A tryptophan flanked by acidic residues marked the binding site on the UPF0473 protein stu1961. It lay on a helix, beside an exposed strand of the target.

Target sequence: MSHNHDHNHDHEVITLVDEQGNETLFEILLTIDGREEFGKNYVLLVPAGAEEDADGEIEIQAYSFTENEDGTEGDLQPIPEDSDAEWDMIEEVFNSFIDEN

The starting design was an 84-residue minibinder: SYYYLVLVRYAVRDPRDPSKVITYMLLLRWDAERESYEEMLNRVRRSIRARMREEYGVELSDEEIEEIMSRARIRLTLVEAPLN

Co-folded model of the target and the binder:
């Protein structure tokens, strides 16, 4: 199954569908392997085709996921607001990612 | 030269399902020599209002914005701009 290495090279996109059936296309910015520390993987998303606004602001969405028993990726799950350890890790990895680019 | 990378983690109640909370990350750059901290926070407020308007068609009240801001987590990282 593809890991963050393969998906980073492919500039992968996904579609999220809300409860009203509205579809939004997102670009995968980064995937994070958190299996050892948290038992989960993470994905950071930006809307496909999004441009920085005039102030250079970018809104990012983060979700967790796990692998299903058949090796496919499970559904994206929200990360609880108060899960500080998960959010601290995500923010630290993202800062390193931005710093390298 | 130096600027701050500002990561803002904030949460809103889903207007379509108030039992759900949605967490967002906002990334922005802040040059403290050109812009006060409060001016930077006003950019955050505008971004949150814009998100809710664009995604849900909702205009947040002043009270709702300040409640979101009071719970938001702000992380500042000082970064050196490239010398070129």
């Amino acid at each position: 199954m593809s890991h963050n290495h393969d998906h980073n090279h492919d500039h992968e996109v996904i579609t999220l569908v809300d409860e009203q059936g509205n579809e939004t296309l997102f670009e995968i910015l980064l995937t994070i392997d958190g299996r050892e520390e948290f038992g989960k993987n993470y994905v950071l998303l930006v809307p496909a085709g999004a441009e920085e606004d005039a102030d250079g602001e970018i809104e990012i969405q983060a979700y967790s996921f796990t692998e299903n028993e058949d090796g496919t990726e499970g559904d994206l799950q929200p990360i609880p607001e108060d899960s500080d350890a998960e959010w601290d890790m995500i923010e630290e990895v993202f800062n390193s990612f931005i710093d390298e680019n | 030269s130096y600027y701050y990378l500002v990561l803002v983690r904030y949460a809103v109640r889903d207007p379509r399902d108030p039992s759900k909370v949605i967490t967002y990350m906002l990334l922005l750059r802040w040059d403290a020599e050109r812009e006060s901290y409060e001016e930077m926070l006003n950019r955050v407020r505008r971004s949150i209002r814009a998100r809710m308007r664009e995604e849900y068609g909702v205009e947040l009240s002043d009270e709702e914005i300040e409640e979101i801001m009071s719970r938001a987590r702000i992380r500042l990282t000082l970064v050196e701009a490239p010398l070129n």

The binder's second strand paired with the target's backbone at Ile58 and Ile60, while side chains from its sheet met the target helix bearing Trp87, Glu91 and Phe94. All structures and outcomes here were computed, and no affinity was measured. Each variant carried substitutions in the binder and was compared with its parent, the best design up to that point.

## Arg45→Lys

Arg45, in the binder's first helix, had no lasting contact with the target. The lysine variant ranked about level with the parent and was not kept. Lysine found no partner either, as might be expected of a conservative change away from the interface.

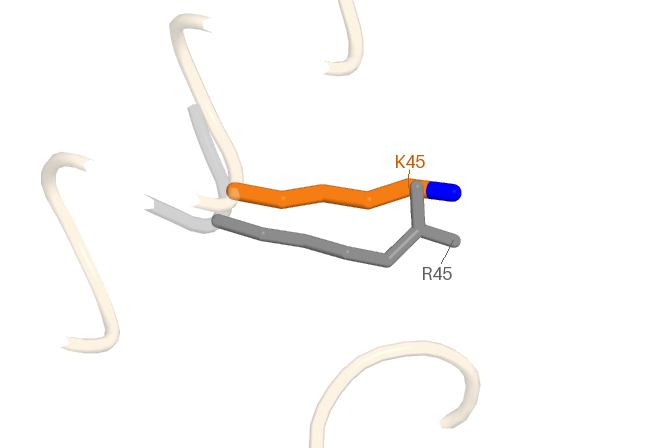
Arg45→Lys, with the old side chain gray and the new one orange; target residues, blue in the close-ups, are too distant to appear here. Here and below, any dashes link polar atoms that lie close in one sampled model; only those that persist from model to model count as bonds in the text.

## Lys20→Phe

From a binder loop, Lys20 formed a salt bridge with the target's Glu19. Phenylalanine left the ranking essentially unchanged, and the parent stayed. The ring made no stable contact, which suggested that the lost bridge had contributed little.

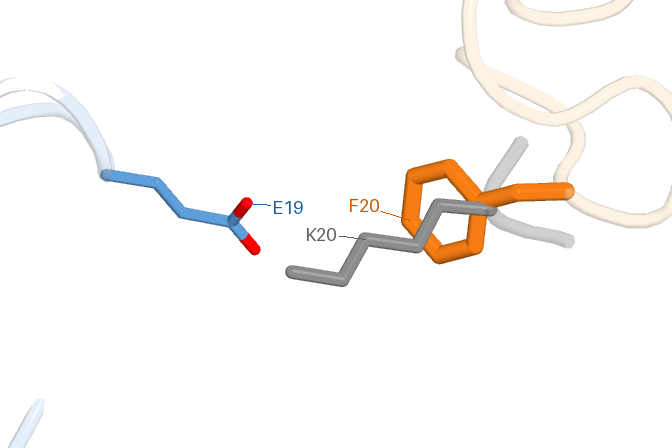
Lys20→Phe, shown with the target's Glu19.

## Arg43→Lys

Arg43, in the binder's first helix, rested against the target's Asp55 and formed a salt bridge with its Glu57. Lysine was predicted to impair binding. The variant could not be placed reliably on the target, so its contacts were unknown. Since the charge was preserved, arginine's reach or broad guanidinium group may have mattered.

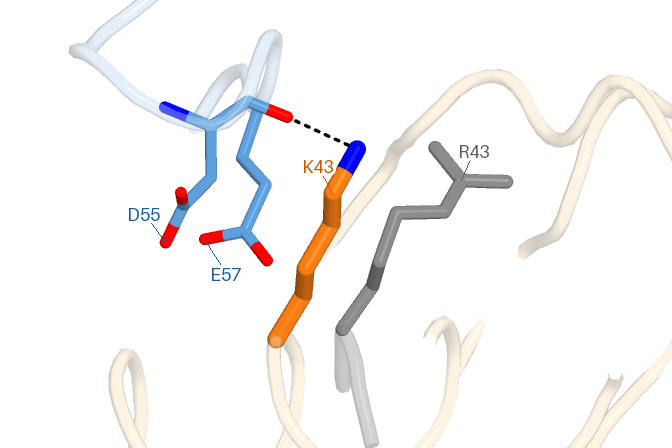
Arg43→Lys, with the target's Asp55 and Glu57.

## Arg9→Leu

On the binder's first strand, Arg9 lay against the target's Trp87 and bridged its Asp84 and Glu91. With leucine, the design ranked far worse, and no dependable bound arrangement emerged. Arginine can lie along an aromatic ring while pairing with carboxylates, and a short hydrocarbon probably could not fill that role.

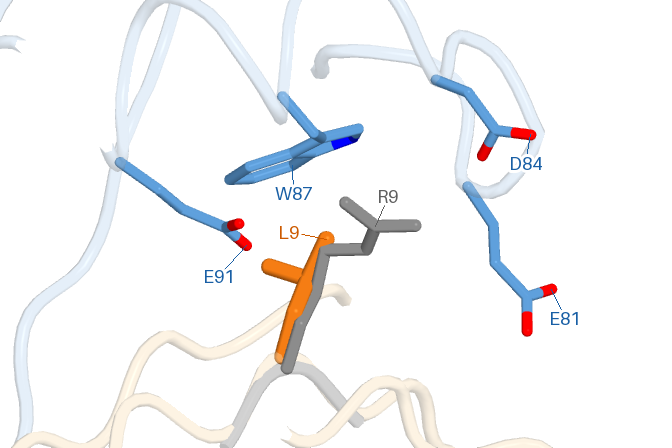
Arg9→Leu, overlaid on the parent's pose, with the target's Glu81, Asp84, Trp87 and Glu91.

## Leu5→Asn and Met25→Leu

Leu5, on the first strand, only grazed the target's Ile98. Met25, on the second, shared a backbone hydrogen bond with the target's Ile60 and packed against that residue and Trp87. The variant ranked better and became the parent.

Asn5 settled against Ile98, while Leu25 kept its bond and packing with Ile60 but touched the target's Glu91 in place of Trp87. Either might have improved the fit, and this comparison could not separate them.

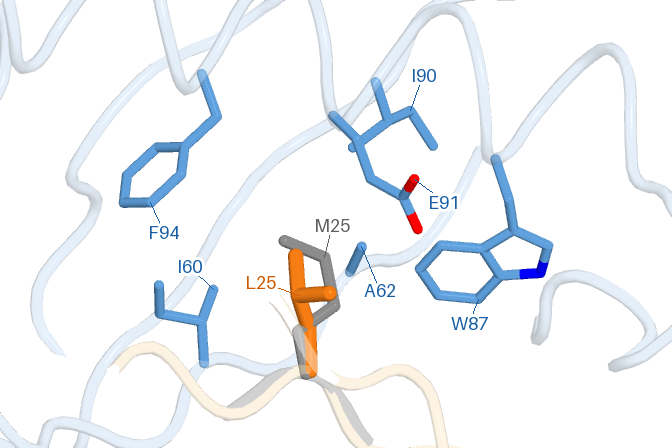
Met25→Leu among the target's Ile60, Trp87, Ile90, Glu91 and Phe94.

## Lys20→Arg and Arg75→His

The binder's Lys20 paired with the target's Glu19, and Arg75, on the third strand, with the target's Asp88 and Glu91. Together the substitutions were predicted to impair binding. Neither new residue held a contact, and the binder's Thr77 lost its hydrogen bond to the target's Asn95. Because the Glu19 bridge had seemed dispensable, the shorter, largely neutral histidine was the likelier cause.

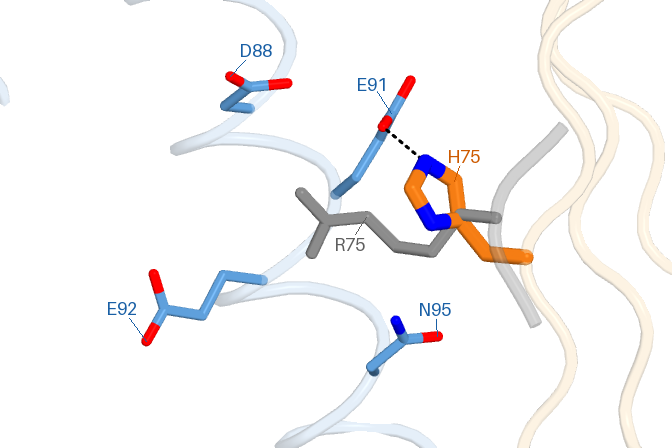
Arg75→His, with the target's Asp88, Glu91, Glu92 and Asn95.

## Thr23→Val

Thr23, on the second strand, touched the target's Trp87. Valine was predicted to improve binding and was carried forward. It contacted the target's Glu81 as well as Trp87, and the binder's Leu25 now reached the tryptophan too. Exchanging a hydroxyl for a methyl preserved a branched shape suited to strands and probably gave the indole ring a better nonpolar neighbor.

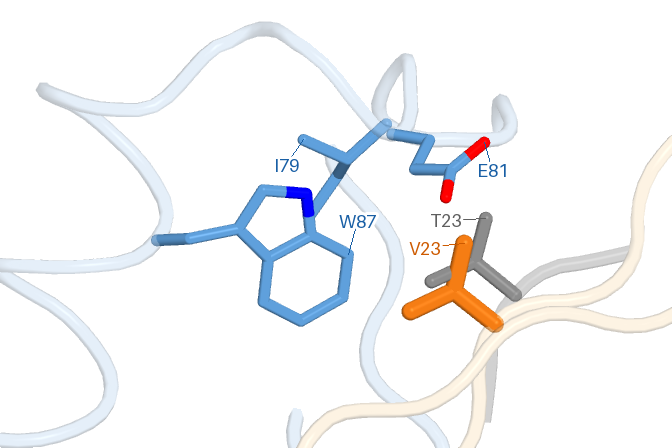
Thr23→Val, with the target's Ile79, Glu81 and Trp87.

## Leu27→Ile

Farther along the second strand, Leu27 bonded to the backbone of the target's Ile58 and lay against its Phe94 and Ile98. The isomer ranked worse. Ile27 kept the bond and Phe94, but met the target's Ile58 and Ile60 instead of Ile98, and the binder's Leu7 lost touch with Phe94. Branching nearer the backbone may have weakened packing against the target helix.

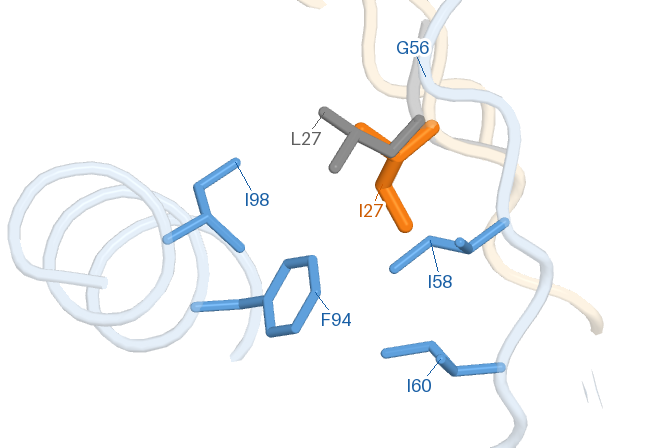
Leu27→Ile among the target's Ile58, Ile60, Phe94 and Ile98.

## Tyr24→His and Leu25→Glu

On the second strand, Tyr24 contacted the target's Glu59 and Gln61, while Leu25 sat among its Ile60, Trp87 and Glu91. This pair of substitutions ranked worse than the parent. His24 gained a hydrogen bond to Glu59 but left Gln61. Glu25 kept leucine's contacts while bringing negative charge close to Glu91. Repulsion was a plausible cause, although histidine's share remained unknown.

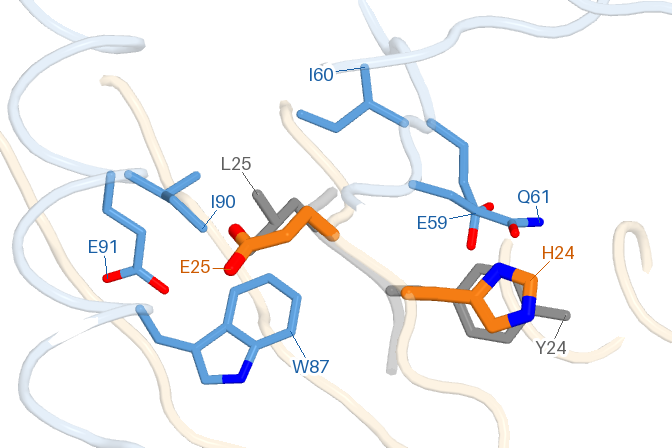
Tyr24→His and Leu25→Glu, with the target's Glu59, Ile60, Gln61, Trp87 and Glu91.

## Ala11→Glu and Arg73→His

Ala11, on the first strand, touched the target's Glu81, and Arg73, on the third, paired with the target's Asp84. Predicted binding was severely impaired. Glu11 stayed against Glu81, His73 disengaged, and the binder's Arg9 also lost its bridge to Asp84. Contacts gained elsewhere did not compensate. Both substitutions made the binder more negative opposite an acidic surface, so either could have contributed.

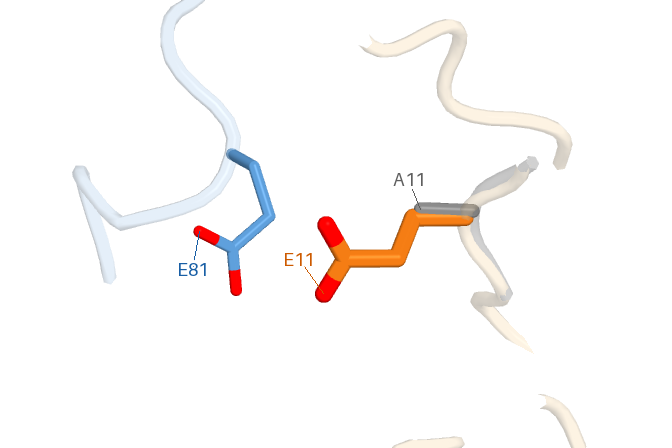
Ala11→Glu, shown with the target's Glu81.

## Asn5→Leu

In the parent, Asn5 lightly brushed the target's Ile98 and Asp99. Restoring the original leucine made the design rank worse. Leu5 skimmed Ile98 alone. This reversal showed that asparagine was useful in its own right, perhaps because an amide suited the nearby carboxylate, though such faint contacts explained little.

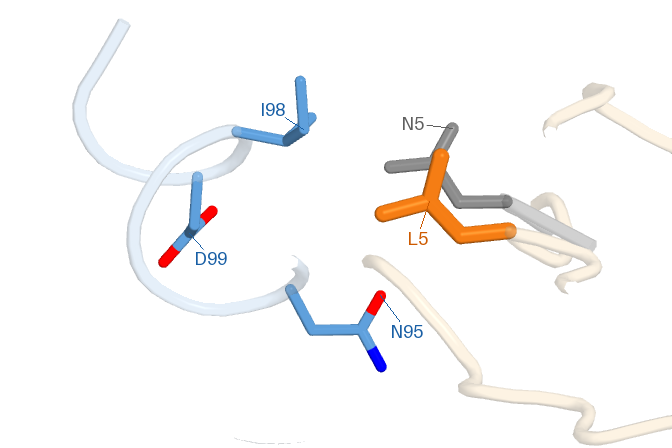
Asn5→Leu, with the target's Asn95, Ile98 and Asp99.

## Tyr10→Glu

Tyr10, on the first strand, leaned on the target's Glu59 and hydrogen-bonded to it. Glutamate made no appreciable difference to the ranking and was not adopted. It gave up those contacts and put a like charge near Glu59, so the contacts did not account for this tolerance.

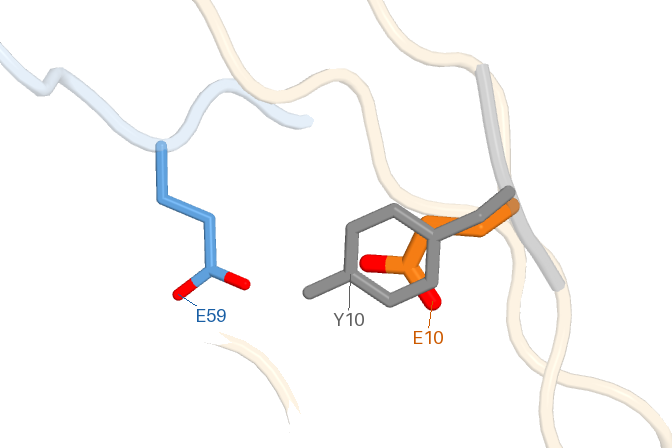
Tyr10→Glu, shown with the target's Glu59.

## Leu25→Tyr

The binder's Leu25 occupied the space between the target's Ile60, Trp87 and Glu91. Tyrosine ranked far worse. It preserved the backbone bond and reached the target's Ala62 but left Glu91, and the binder's Arg9 lost its bridges to the target's Asp84 and Glu91. The bulky ring probably disturbed that network, which a new bridge from the binder's Arg73 to the target's Asp88 did not make up for.

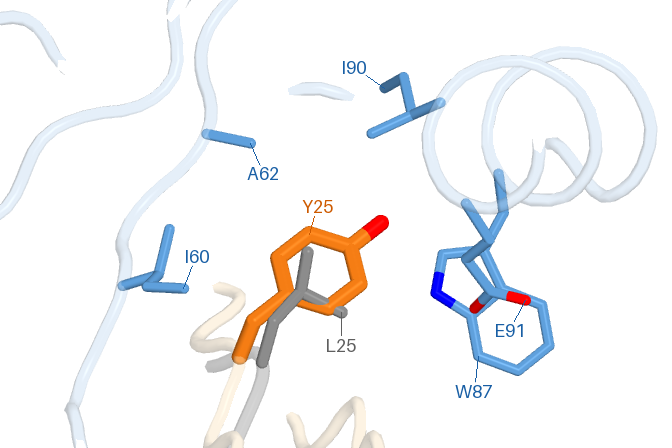
Leu25→Tyr among the target's Ile60, Ala62, Trp87, Ile90 and Glu91.

## Leu25→Pro

Leu25 also helped join the binder's sheet to the target through its backbone bond with the target's Ile60. Proline was predicted to impair binding greatly, and the complex had no trustworthy pose. Lacking an amide hydrogen and restricting the backbone, proline probably disrupted the strand pairing.

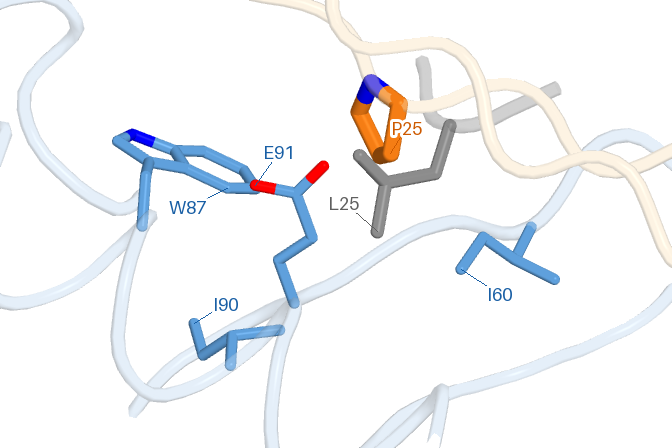
Leu25→Pro, with the target's Ile60, Trp87, Ile90 and Glu91.

## Arg9→His

The binder's Arg9 linked the target's Asp84 and Glu91 while resting on its Trp87. The histidine variant ranked far worse. His9 still touched Trp87 but formed no salt bridges, and the bond from the binder's Thr77 to the target's Asn95 disappeared. Taken with the leucine result, this implied that the position needed a long, positive side chain, with packing alone insufficient.

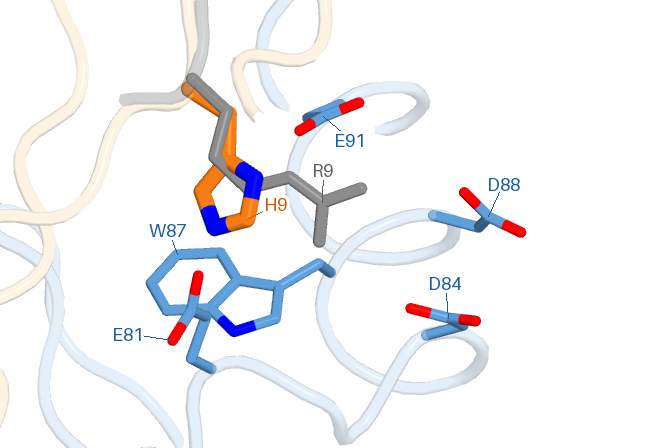
Arg9→His, with the target's Glu81, Asp84, Trp87, Asp88 and Glu91.

## Leu27→Val and Arg75→Leu

The binder's Leu27 contacted the target's Phe94 and Ile98, and Arg75 bridged the target's Asp88 and Glu91. The combination ranked worse. Like isoleucine, Val27 took up the target's Ile58 and Ile60 and lost Ile98. Leu75 only brushed the target's Glu91 and Asn95. Altered packing and lost charge pairing were both credible causes.

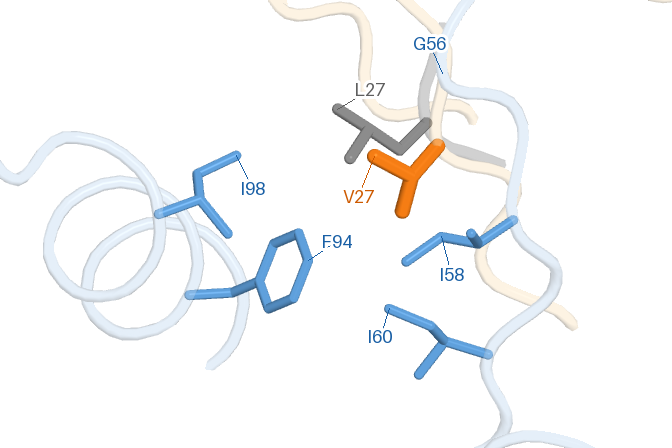
Leu27→Val among the target's Ile58, Ile60, Phe94 and Ile98.

## Val79→Asn

Val79, on the binder's third strand, had only marginal contact with the target's Asp99. The ranking held steady with asparagine, and the parent was retained. The new contact was just as faint, suggesting a position too peripheral for this change to matter.

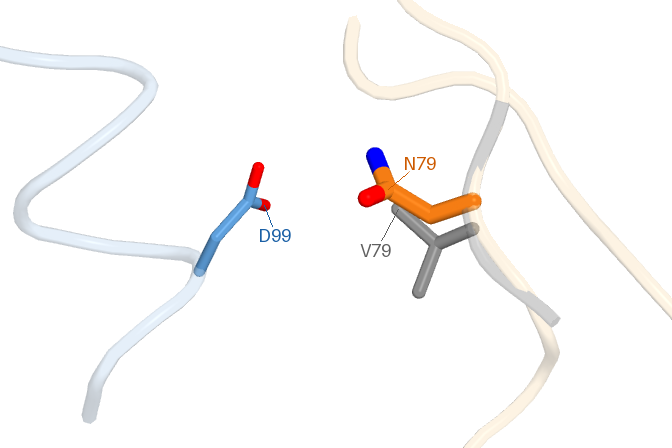
Val79→Asn, shown with the target's Asp99.

## Leu27→Phe

The binder's Leu27 lay against the target's Phe94 and Ile98, with its backbone bonded to the target's Ile58. Phenylalanine ranked better, and this variant became the parent. The ring kept those contacts and added packing against Ile58. Hydrogen bonds also appeared from the binder's Asn5 to the target's Asp99, and from the binder's Arg9 to the backbone of the target's Glu81. The larger side chain apparently spanned from Ile58 to Ile98, as the aliphatic residues had not.

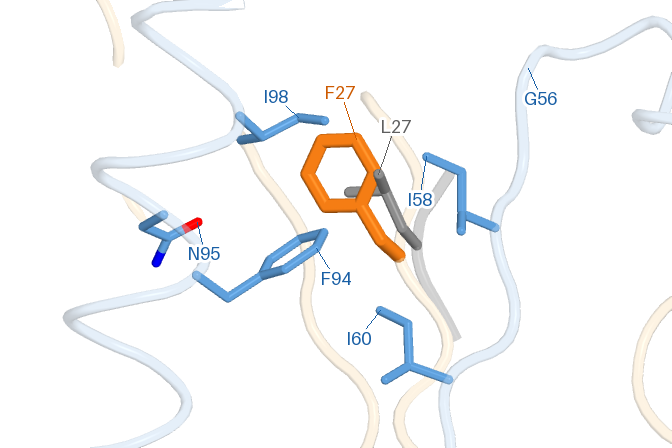
Leu27→Phe among the target's Ile58, Ile60, Phe94, Asn95 and Ile98.

## Arg16→Asn and Phe27→Leu

Arg16, in a binder loop, paired with the target's Asp18, while Phe27 covered the target's Ile58, Phe94 and Ile98. The substitutions were predicted to impair binding and were not kept. Asn16 touched the target's Gln20 instead, Leu27 gave up packing against Ile58, and the binder's Asn5 lost its bond to the target's Asp99. The result fitted phenylalanine's earlier advantage, though the loop change may have added to the loss.

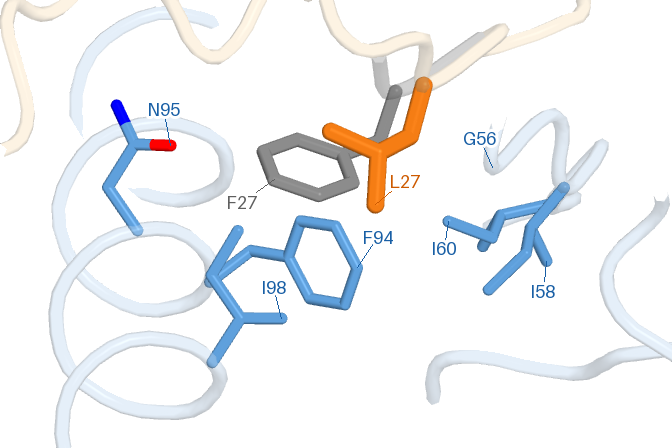
Phe27→Leu, with the target's Ile58, Ile60, Phe94, Asn95 and Ile98.

## What the predictions favored

The best design carried Leu5→Asn, Thr23→Val, Met25→Leu and Leu27→Phe. It ranked far better than the starting design, and its interface was predicted with confidence.

Final sequence: SYYYNVLVRYAVRDPRDPSKVIVYLLFLRWDAERESYEEMLNRVRRSIRARMREEYGVELSDEEIEEIMSRARIRLTLVEAPLN

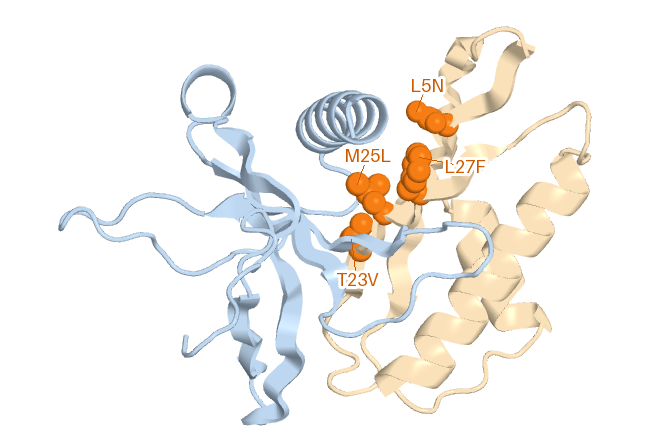
The final complex, with the target pale blue, the binder pale orange and the side chains that differ from the start as orange spheres.

The predictions favored a binder strand paired with the target's Ile58 and Ile60 and bearing nonpolar side chains of suitable size. These were valine at 23 against the target's Trp87, leucine at 25, and phenylalanine at 27 across the target's Ile58, Phe94 and Ile98. At the edge, near the target's Asp99, asparagine was preferred to leucine at binder position 5.

Around this core, the acidic surface favored arginine, most clearly at binder position 9, between the target's Asp84 and Glu91, and at 43, where even lysine fell short. The binder's Arg73 and Arg75 also appeared worth keeping, though they were changed only alongside other residues. Binder positions 10, 20, 45 and 79 tolerated the single substitutions tried.

The changes to avoid in the binder were replacing the arginines around the core, putting proline or a bulky tyrosine at 25, and using a β-branched residue at 27. On the less direct evidence of paired substitutions, the predictions also disfavored negative charge at 11 or 25, opposite the target's glutamates.